Mutations in an antibody Fv designed against a HipA N-terminal domain-containing protein

The target is a HipA N-terminal domain-containing protein from Gammaproteobacteria.

Target sequence: MGRKVNVFMFGKLAGTIEEFNDQFAFTYSDNYKGKSVSLSLPIAQKTHLSKELHPYFTGLIPEGWLKKRFSEIQKIDERDTFGLLSANGADLLGAITVLPYVREHDSAKQVINT

Starting Fv, numbered sequentially along each chain: VH: QVQLQQSGPELVRPGASVKMSCKASGYTFTSYNMHWVKQRPGQALEWIGMIDPSNGVSTLNQKFRGKATLNVDKSSNTAYMQLSSLTSEDSAVYYCARLETPTAYWGQGTTLTVSS VL: DIQMTQSPASLSASVGETVTITCRASENIDNKLTWYQQKQGKSPQLLVYNADNLAEGVPSRFSGSGSGTQFSLKINSLQPEDFGGYFCQHSATVPRTFGGGTKLEVK

The predicted pose of the binder on its target:
Amino acid sequence: MGRKVNVFMFGKLAGTIEEFNDQFAFTYSDNYKGKSVSLSLPIAQKTHLSKELHPYFTGLIPEGWLKKRFSEIQKIDERDTFGLLSANGADLLGAITVLPYVREHDSAKQVINT
Amino acid sequence: QVQLQQSGPELVRPGASVKMSCKASGYTFTSYNMHWVKQRPGQALEWIGMIDPSNGVSTLNQKFRGKATLNVDKSSNTAYMQLSSLTSEDSAVYYCARLETPTAYWGQGTTLTVSS
Amino acid sequence: DIQMTQSPASLSASVGETVTITCRASENIDNKLTWYQQKQGKSPQLLVYNADNLAEGVPSRFSGSGSGTQFSLKINSLQPEDFGGYFCQHSATVPRTFGGGTKLEVK
């Protein structure tokens, strides 16, 4: 189906990003008790739909020369912002880490290995 | 207490359109997607789609593209579904539902009868 | 689309018996499987979410199990109020398909 990733905030699973054919959904984990990942993604709203990858996540991808370099090295189209986020999600600056999707039960192992 | 109150039964002719409503109460309307589900007599449930009330973005089952249109009115906490170009295959009970785990809340259903 | 194959389509049982209903997904849906009960003429009610978590207020005689593609709903020691319809649904992707349903009838 579409692509899906786990989103961690300060090492805790916050939710998932799921790509549908022409849309995206960010869904907070049922067990997440931390802060909203963004003011534009308030935790009070469990599932956020958007036609493009949500701008907060797009903004985590480096711009300019560095974005072009990641695109060239990783062979991911610069316009595939979800692909770039997924490929570089372990090395983002700040509180957010993006890792391959696994069930929530298994997700703690992902953070330990990064 | 979460409640989803749907509009009353509809009797319409083939080729017409219908718009049914689902009024939400007891929770913050914009915090949960609203789902729509079809159930023909004696048949399985079919997922029509969902809508994010905070921004009006909707996702439809491909089977219902061109048939169903989903909208919300945030000021009245009401979700709407319009069905177009009605045929006898559209005769069914239609539910709105809030289906985010760990809960599920369903409206009482709106019966649509398409008859010549 | 992910197909949900639910079996059996109908089932007769007596009060006090234990029954099992199954759903099979055509693709891996991890634990994204929900069970609903639906009485004749009523809207569905949630029984189990994420394959094996009992919804609030649901009696402990209900239990769900499975992951990946094979899932079961078990009802221990049937009570008179347990007869009716049962459906599974996946929420792994769009569209969110339902199983064909099981009608549980008193023998």

Every structure and binding outcome described here is a computational prediction, not a measurement.

Candidate 1. Heavy-chain S31R is combined with heavy-chain I51Y. Ser31, in CDR-H1, hydrogen-bonds to the backbone of target Ala44, while Ile51, in CDR-H2, only grazes target Leu49. In this variant, the bond with the target is predicted to be far weaker than in the running best, which is still the starting design. No reliable binding arrangement emerges. Both replacements are bulkier and could crowd the interface or distort their loops, but their effects cannot be separated.

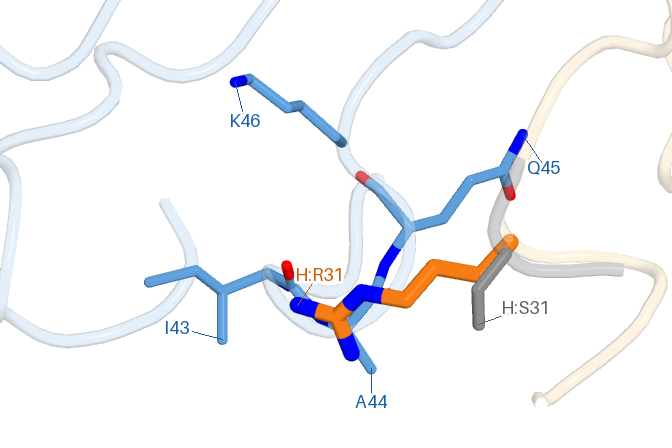
Heavy-chain S31R laid onto the earlier design's pose near target Ala44, Gln45 and Lys46, with the old side chain gray, the new one orange and target residues blue. Here and below, any dashes link polar atoms that lie close in one sampled model; the text goes by what most predictions agree on, which may be fewer bonds.

Candidate 2. Heavy-chain D52Q replaces a CDR-H2 aspartate that hydrogen-bonds to target Gln45 and to the backbone of target Leu49, and also rests against Leu49. Incorporating D52Q is expected to leave affinity essentially unaltered, so it is not retained. Gln52 preserves these interactions and also reaches target His48. Elsewhere, small gains accompany the loss of hydrogen bonds from heavy-chain Ser54 to target Gln45 and from the heavy-chain Thr101 backbone to target Lys46. Position 52 seems to need hydrogen-bonding ability more than negative charge.

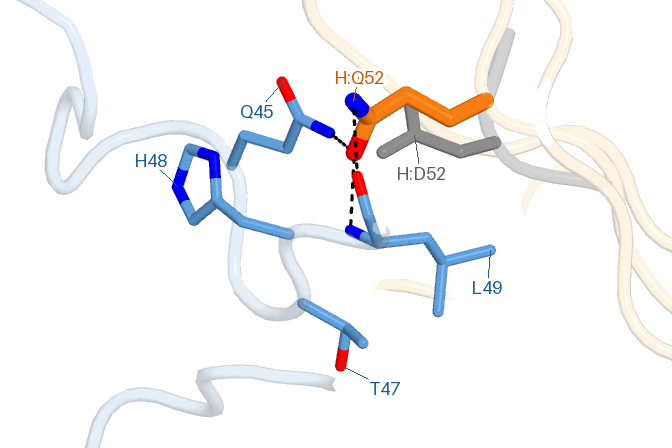
Heavy-chain D52Q with target Gln45, Thr47, His48 and Leu49.

Candidate 3. Heavy-chain S54G removes a CDR-H2 hydroxyl that hydrogen-bonds to target Gln45. S54G renders the binder neither more nor less potent in the prediction, and the running best stands. Gly54 makes no lasting contact with the target. The serine's hydrogen bond therefore appears dispensable, perhaps because heavy-chain Asp52 also engages Gln45.

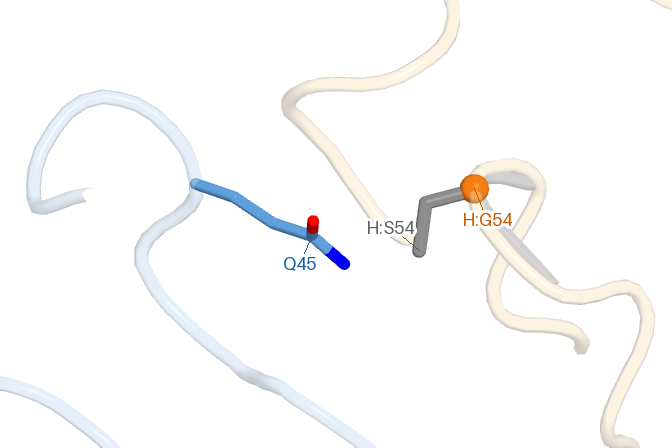
Heavy-chain S54G with target Gln45.

Candidate 4. Heavy-chain P102L alters a CDR-H3 proline that lies in marginal contact with target Lys46. In the P102L variant, the computed bond with the target is much weaker than in the running best. The complex cannot be modelled with confidence, and so slight an original contact does not explain this. Proline restricts the backbone, however, and may position heavy-chain Glu100, which hydrogen-bonds to target Thr47, and heavy-chain Thr101, which does so to target Asp30 and Lys46.

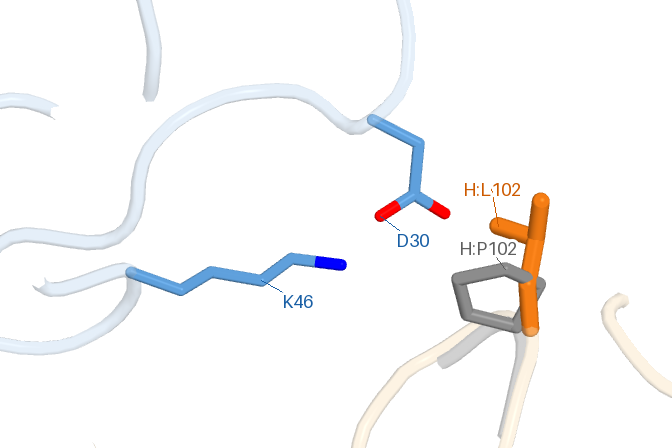
Heavy-chain P102L laid onto the earlier design's pose, beside target Asp30 and Lys46.

Candidate 5. Heavy-chain D52E lengthens by one methylene the aspartate that engages target Gln45 and Leu49. Incorporating D52E is predicted to reduce affinity sharply, and it is discarded. No dependable pose is obtained. Length alone is an unlikely cause, since glutamine is tolerated, as is charge alone, since aspartate carries the same one. The longer side chain may push its carboxylate into a poorly solvated spot near the target backbone, where a neutral amide, able to donate hydrogen bonds as well as accept them, fits more easily.

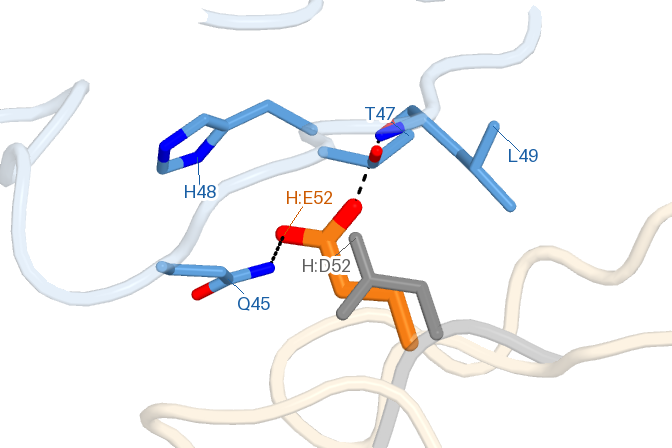
Heavy-chain D52E with target Gln45, Thr47, His48 and Leu49.

Candidate 6. Light-chain D30Q is paired with light-chain V94L. Asp30, in CDR-L1, lies against target Arg103, and Val94, in CDR-L3, against target Phe20. The pair leaves the binder's predicted potency about where it was and is not carried forward. Gln30 hydrogen-bonds to target Tyr101 and contacts Arg103 and Glu104. Leu94 touches target Glu18 as well as Phe20, and its backbone hydrogen-bonds to Glu18. Either these added contacts are worth little, or giving up a negative charge beside Arg103 offsets them.

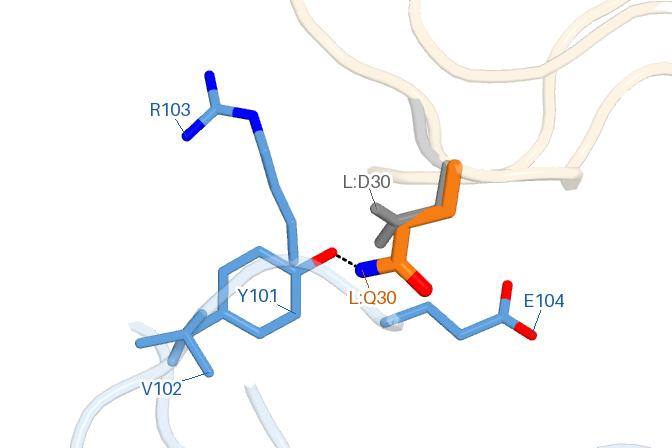
Light-chain D30Q near target Tyr101, Arg103 and Glu104, with the old binder laid onto the new pose.

Candidate 7. Heavy-chain P102E accompanies light-chain N31D. Pro102 only brushes target Lys46, and Asn31, in CDR-L1, has no persistent target contact. In this variant, the modelled bond with the target is far weaker than in the running best, and neither mutation is kept. The binder finds no convincing placement. The result agrees with candidate 4 in suggesting that CDR-H3 needs its proline, although the added negative charges could also contribute.

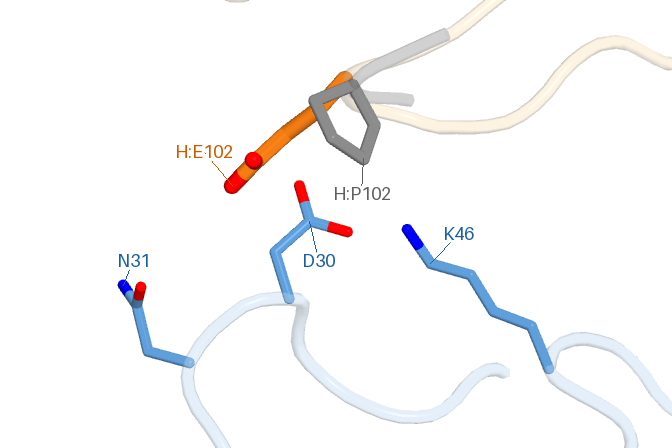
Heavy-chain P102E laid onto the earlier design's pose, near target Asp30, Asn31 and Lys46.

Candidate 8. Heavy-chain S54L puts a branched hydrocarbon in place of the serine that hydrogen-bonds to target Gln45. Incorporating S54L is expected to reduce affinity, so the serine stays. The predicted pose becomes uncertain. Because glycine gives up the same hydrogen bond at no apparent cost, the likelier problem is a bulky nonpolar side chain in a tight, polar site.

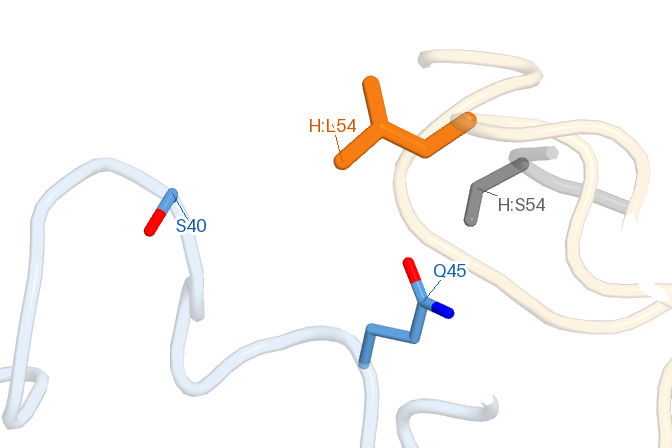
Heavy-chain S54L with target Ser40 and Gln45.

Candidate 9. Heavy-chain V57L is combined with light-chain D30W. Val57, in CDR-H2, sits against target Leu49, Ser50 and Lys51, and light-chain Asp30 against target Arg103. These mutations render the binder much less potent in the prediction and are set aside. No well-defined complex results. Leucine may overfill the valine's site, or tryptophan may be too large beside Arg103; this candidate cannot distinguish the two.

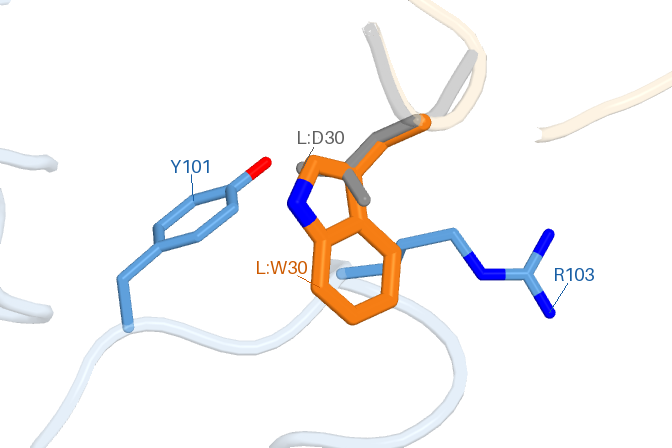
Light-chain D30W laid onto the earlier design's pose, near target Tyr101 and Arg103.

Candidate 10. Heavy-chain D52N is paired with light-chain T93L. Asp52 engages target Gln45 and Leu49, while Thr93, in CDR-L3, touches target Met1. In this variant, the bond with the target is predicted to be about as strong as in the running best, which remains in place. Asn52 keeps the hydrogen bonds to Gln45 and the Leu49 backbone, whereas Leu93 has no stable contact. The pose shifts, bringing heavy-chain Tyr32 against target Ala44 and heavy-chain Asn33 against Gln45, and the hydrogen bonds lost in candidate 2 are lost again. A neutral amide once more seems acceptable at position 52, and the Met1 contact looks inessential.

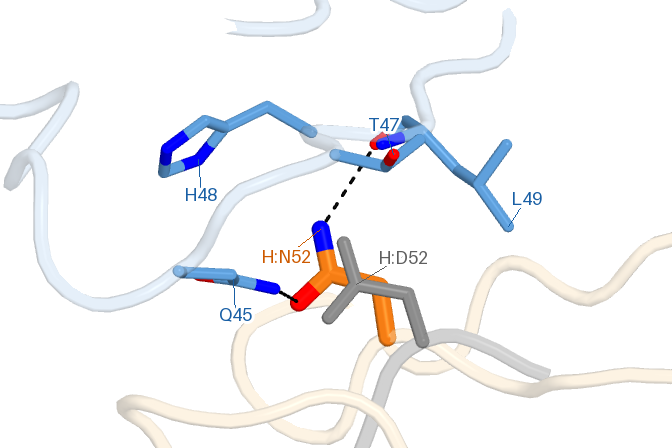
Heavy-chain D52N with target Gln45, Thr47, His48 and Leu49.

Candidate 11. Light-chain N50K introduces a positive charge at a CDR-L2 position that just reaches target Asp30. Incorporating N50K is computed to reduce affinity, and it is not adopted. Lys50 remains in only glancing contact with Asp30 and forms no salt bridge. The heavy-chain Thr101 backbone loses its hydrogen bond to target Lys46, but candidates 2 and 10 tolerate that loss, so the contacts do not fully explain the decline.

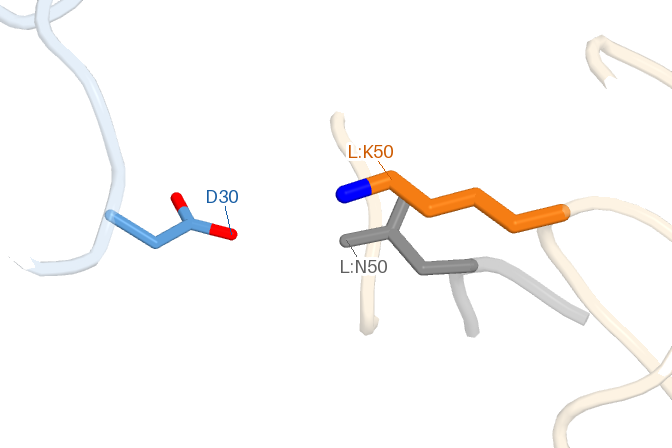
Light-chain N50K with target Asp30.

Candidate 12. Heavy-chain T30S removes a methyl group from a CDR-H1 residue that skims target Gln45. T30S renders the binder neither more nor less potent by prediction, and the threonine is kept. Ser30 makes the same faint contact, consistent with a peripheral position where the methyl contributes little.

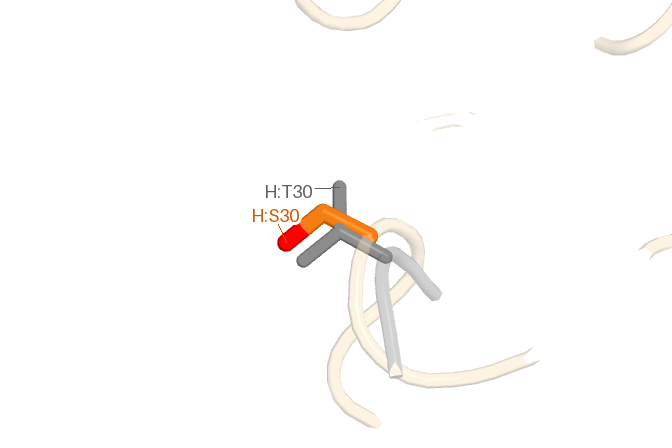
Heavy-chain T30S, with no target residue close enough to be drawn.

Candidate 13. Heavy-chain V57G deletes the side chain that lies along target Leu49, Ser50 and Lys51. In the V57G variant, the predicted bond with the target is far weaker than in the running best, so the valine remains. No trustworthy pose is found. Glycine probably leaves a gap against this stretch of the target and may also loosen CDR-H2. Taken with candidate 9, this suggests a close fit for valine, although only the glycine result is isolated.

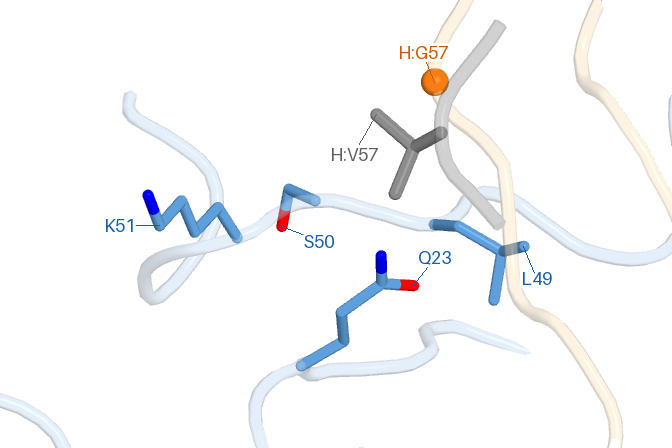
Heavy-chain V57G with target Gln23, Leu49, Ser50 and Lys51.

Candidate 14. Light-chain V94L and P95R alter adjacent CDR-L3 residues. Val94 contacts target Phe20, whereas Pro95 has no consistent target contact. Incorporating both is predicted to boost affinity, and this candidate becomes the running best. Leu94 covers target Glu18, Phe20 and Ala25 and makes a backbone hydrogen bond to Glu18, while Arg95 lies against Phe20. Fuller burial of this aromatic patch is a plausible cause. V94L gives no net gain alongside D30Q in candidate 6, which hints at a role for Arg95, but neither mutation is tested alone.

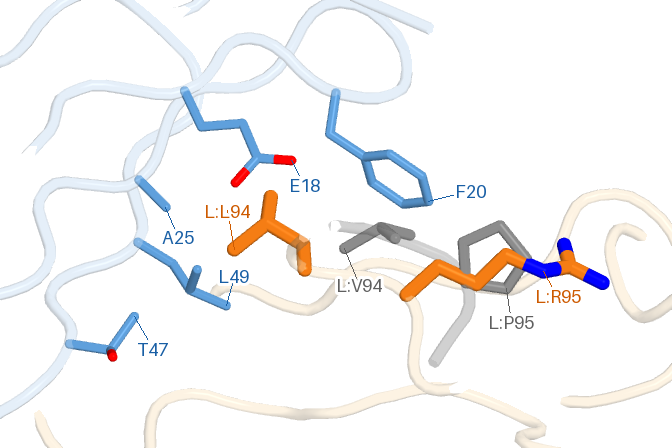
Light-chain V94L and P95R near target Glu18, Phe20 and Ala25, with the old binder laid onto the new pose.

Candidate 15. Heavy-chain N33L is added to the running best, in which this CDR-H1 asparagine only lightly touches target Gln45, Thr47 and Leu49. N33L renders the binder far more potent in the prediction and is retained. Leu33 packs against Thr47 and Leu49, while heavy-chain Thr101 loses its hydrogen bond to target Asp30. Replacing a loosely engaged amide with a nonpolar group of similar size probably improves the fit to this hydrophobic surface, by enough to outweigh that loss.

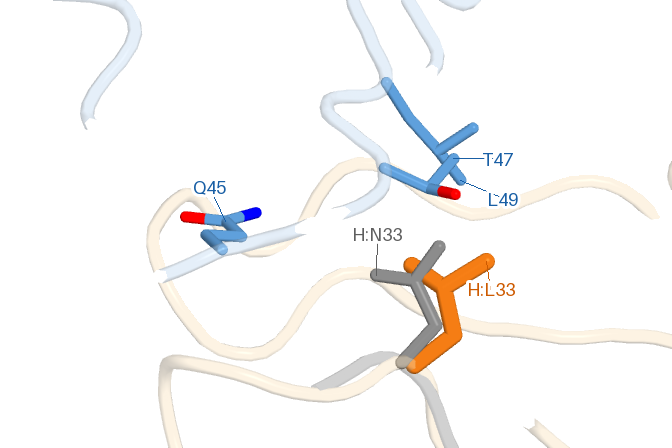
Heavy-chain N33L with target Gln45, Thr47 and Leu49.

The best design overall is candidate 15, which carries heavy-chain N33L and light-chain V94L and P95R. Its interface is modelled with confidence, and it is predicted to bind far more strongly than the starting design.

Final sequence: VH: QVQLQQSGPELVRPGASVKMSCKASGYTFTSYLMHWVKQRPGQALEWIGMIDPSNGVSTLNQKFRGKATLNVDKSSNTAYMQLSSLTSEDSAVYYCARLETPTAYWGQGTTLTVSS VL: DIQMTQSPASLSASVGETVTITCRASENIDNKLTWYQQKQGKSPQLLVYNADNLAEGVPSRFSGSGSGTQFSLKINSLQPEDFGGYFCQHSATLRRTFGGGTKLEVK

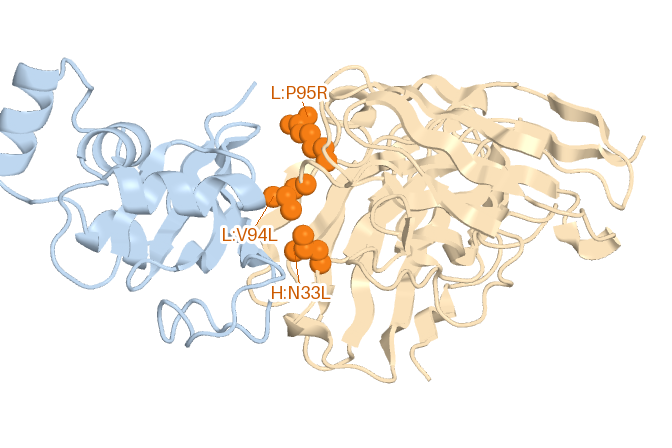
The whole final complex, with the target pale blue, the binder pale orange and side chains that differ from the start shown as orange spheres.

The predictions favor nonpolar coverage of the target strands bearing Phe20, Ala25, Thr47 and Leu49. Leucine at heavy-chain 33 gives the clearest gain, and it shares target Leu49 with heavy-chain Met50 and Val57. Light-chain Leu94 covers target Phe20, Ala25 and Thr47 and is favored together with Arg95, which in the final model hydrogen-bonds to target Asn21.

Around this patch, the predictions favor compact polar residues. Heavy-chain 52 accepts aspartate, asparagine or glutamine for hydrogen bonds to target Gln45 and the Leu49 backbone, and heavy-chain 54 suits serine or glycine. The final model also has heavy-chain Asn55 bonded to the target Leu49 backbone, heavy-chain Ser58 and Thr59 bonded to target Gln23, and salt bridges from light-chain Asp30 to target Arg103 and from light-chain Lys32 to target Asp30, although their individual worth is not established.

The predictions disfavor glutamate at heavy-chain 52, leucine at heavy-chain 54, glycine at heavy-chain 57, lysine at light-chain 50 and the tested replacements of heavy-chain Pro102. Heavy-chain S31R with I51Y, and heavy-chain V57L with light-chain D30W, are disfavored as pairs.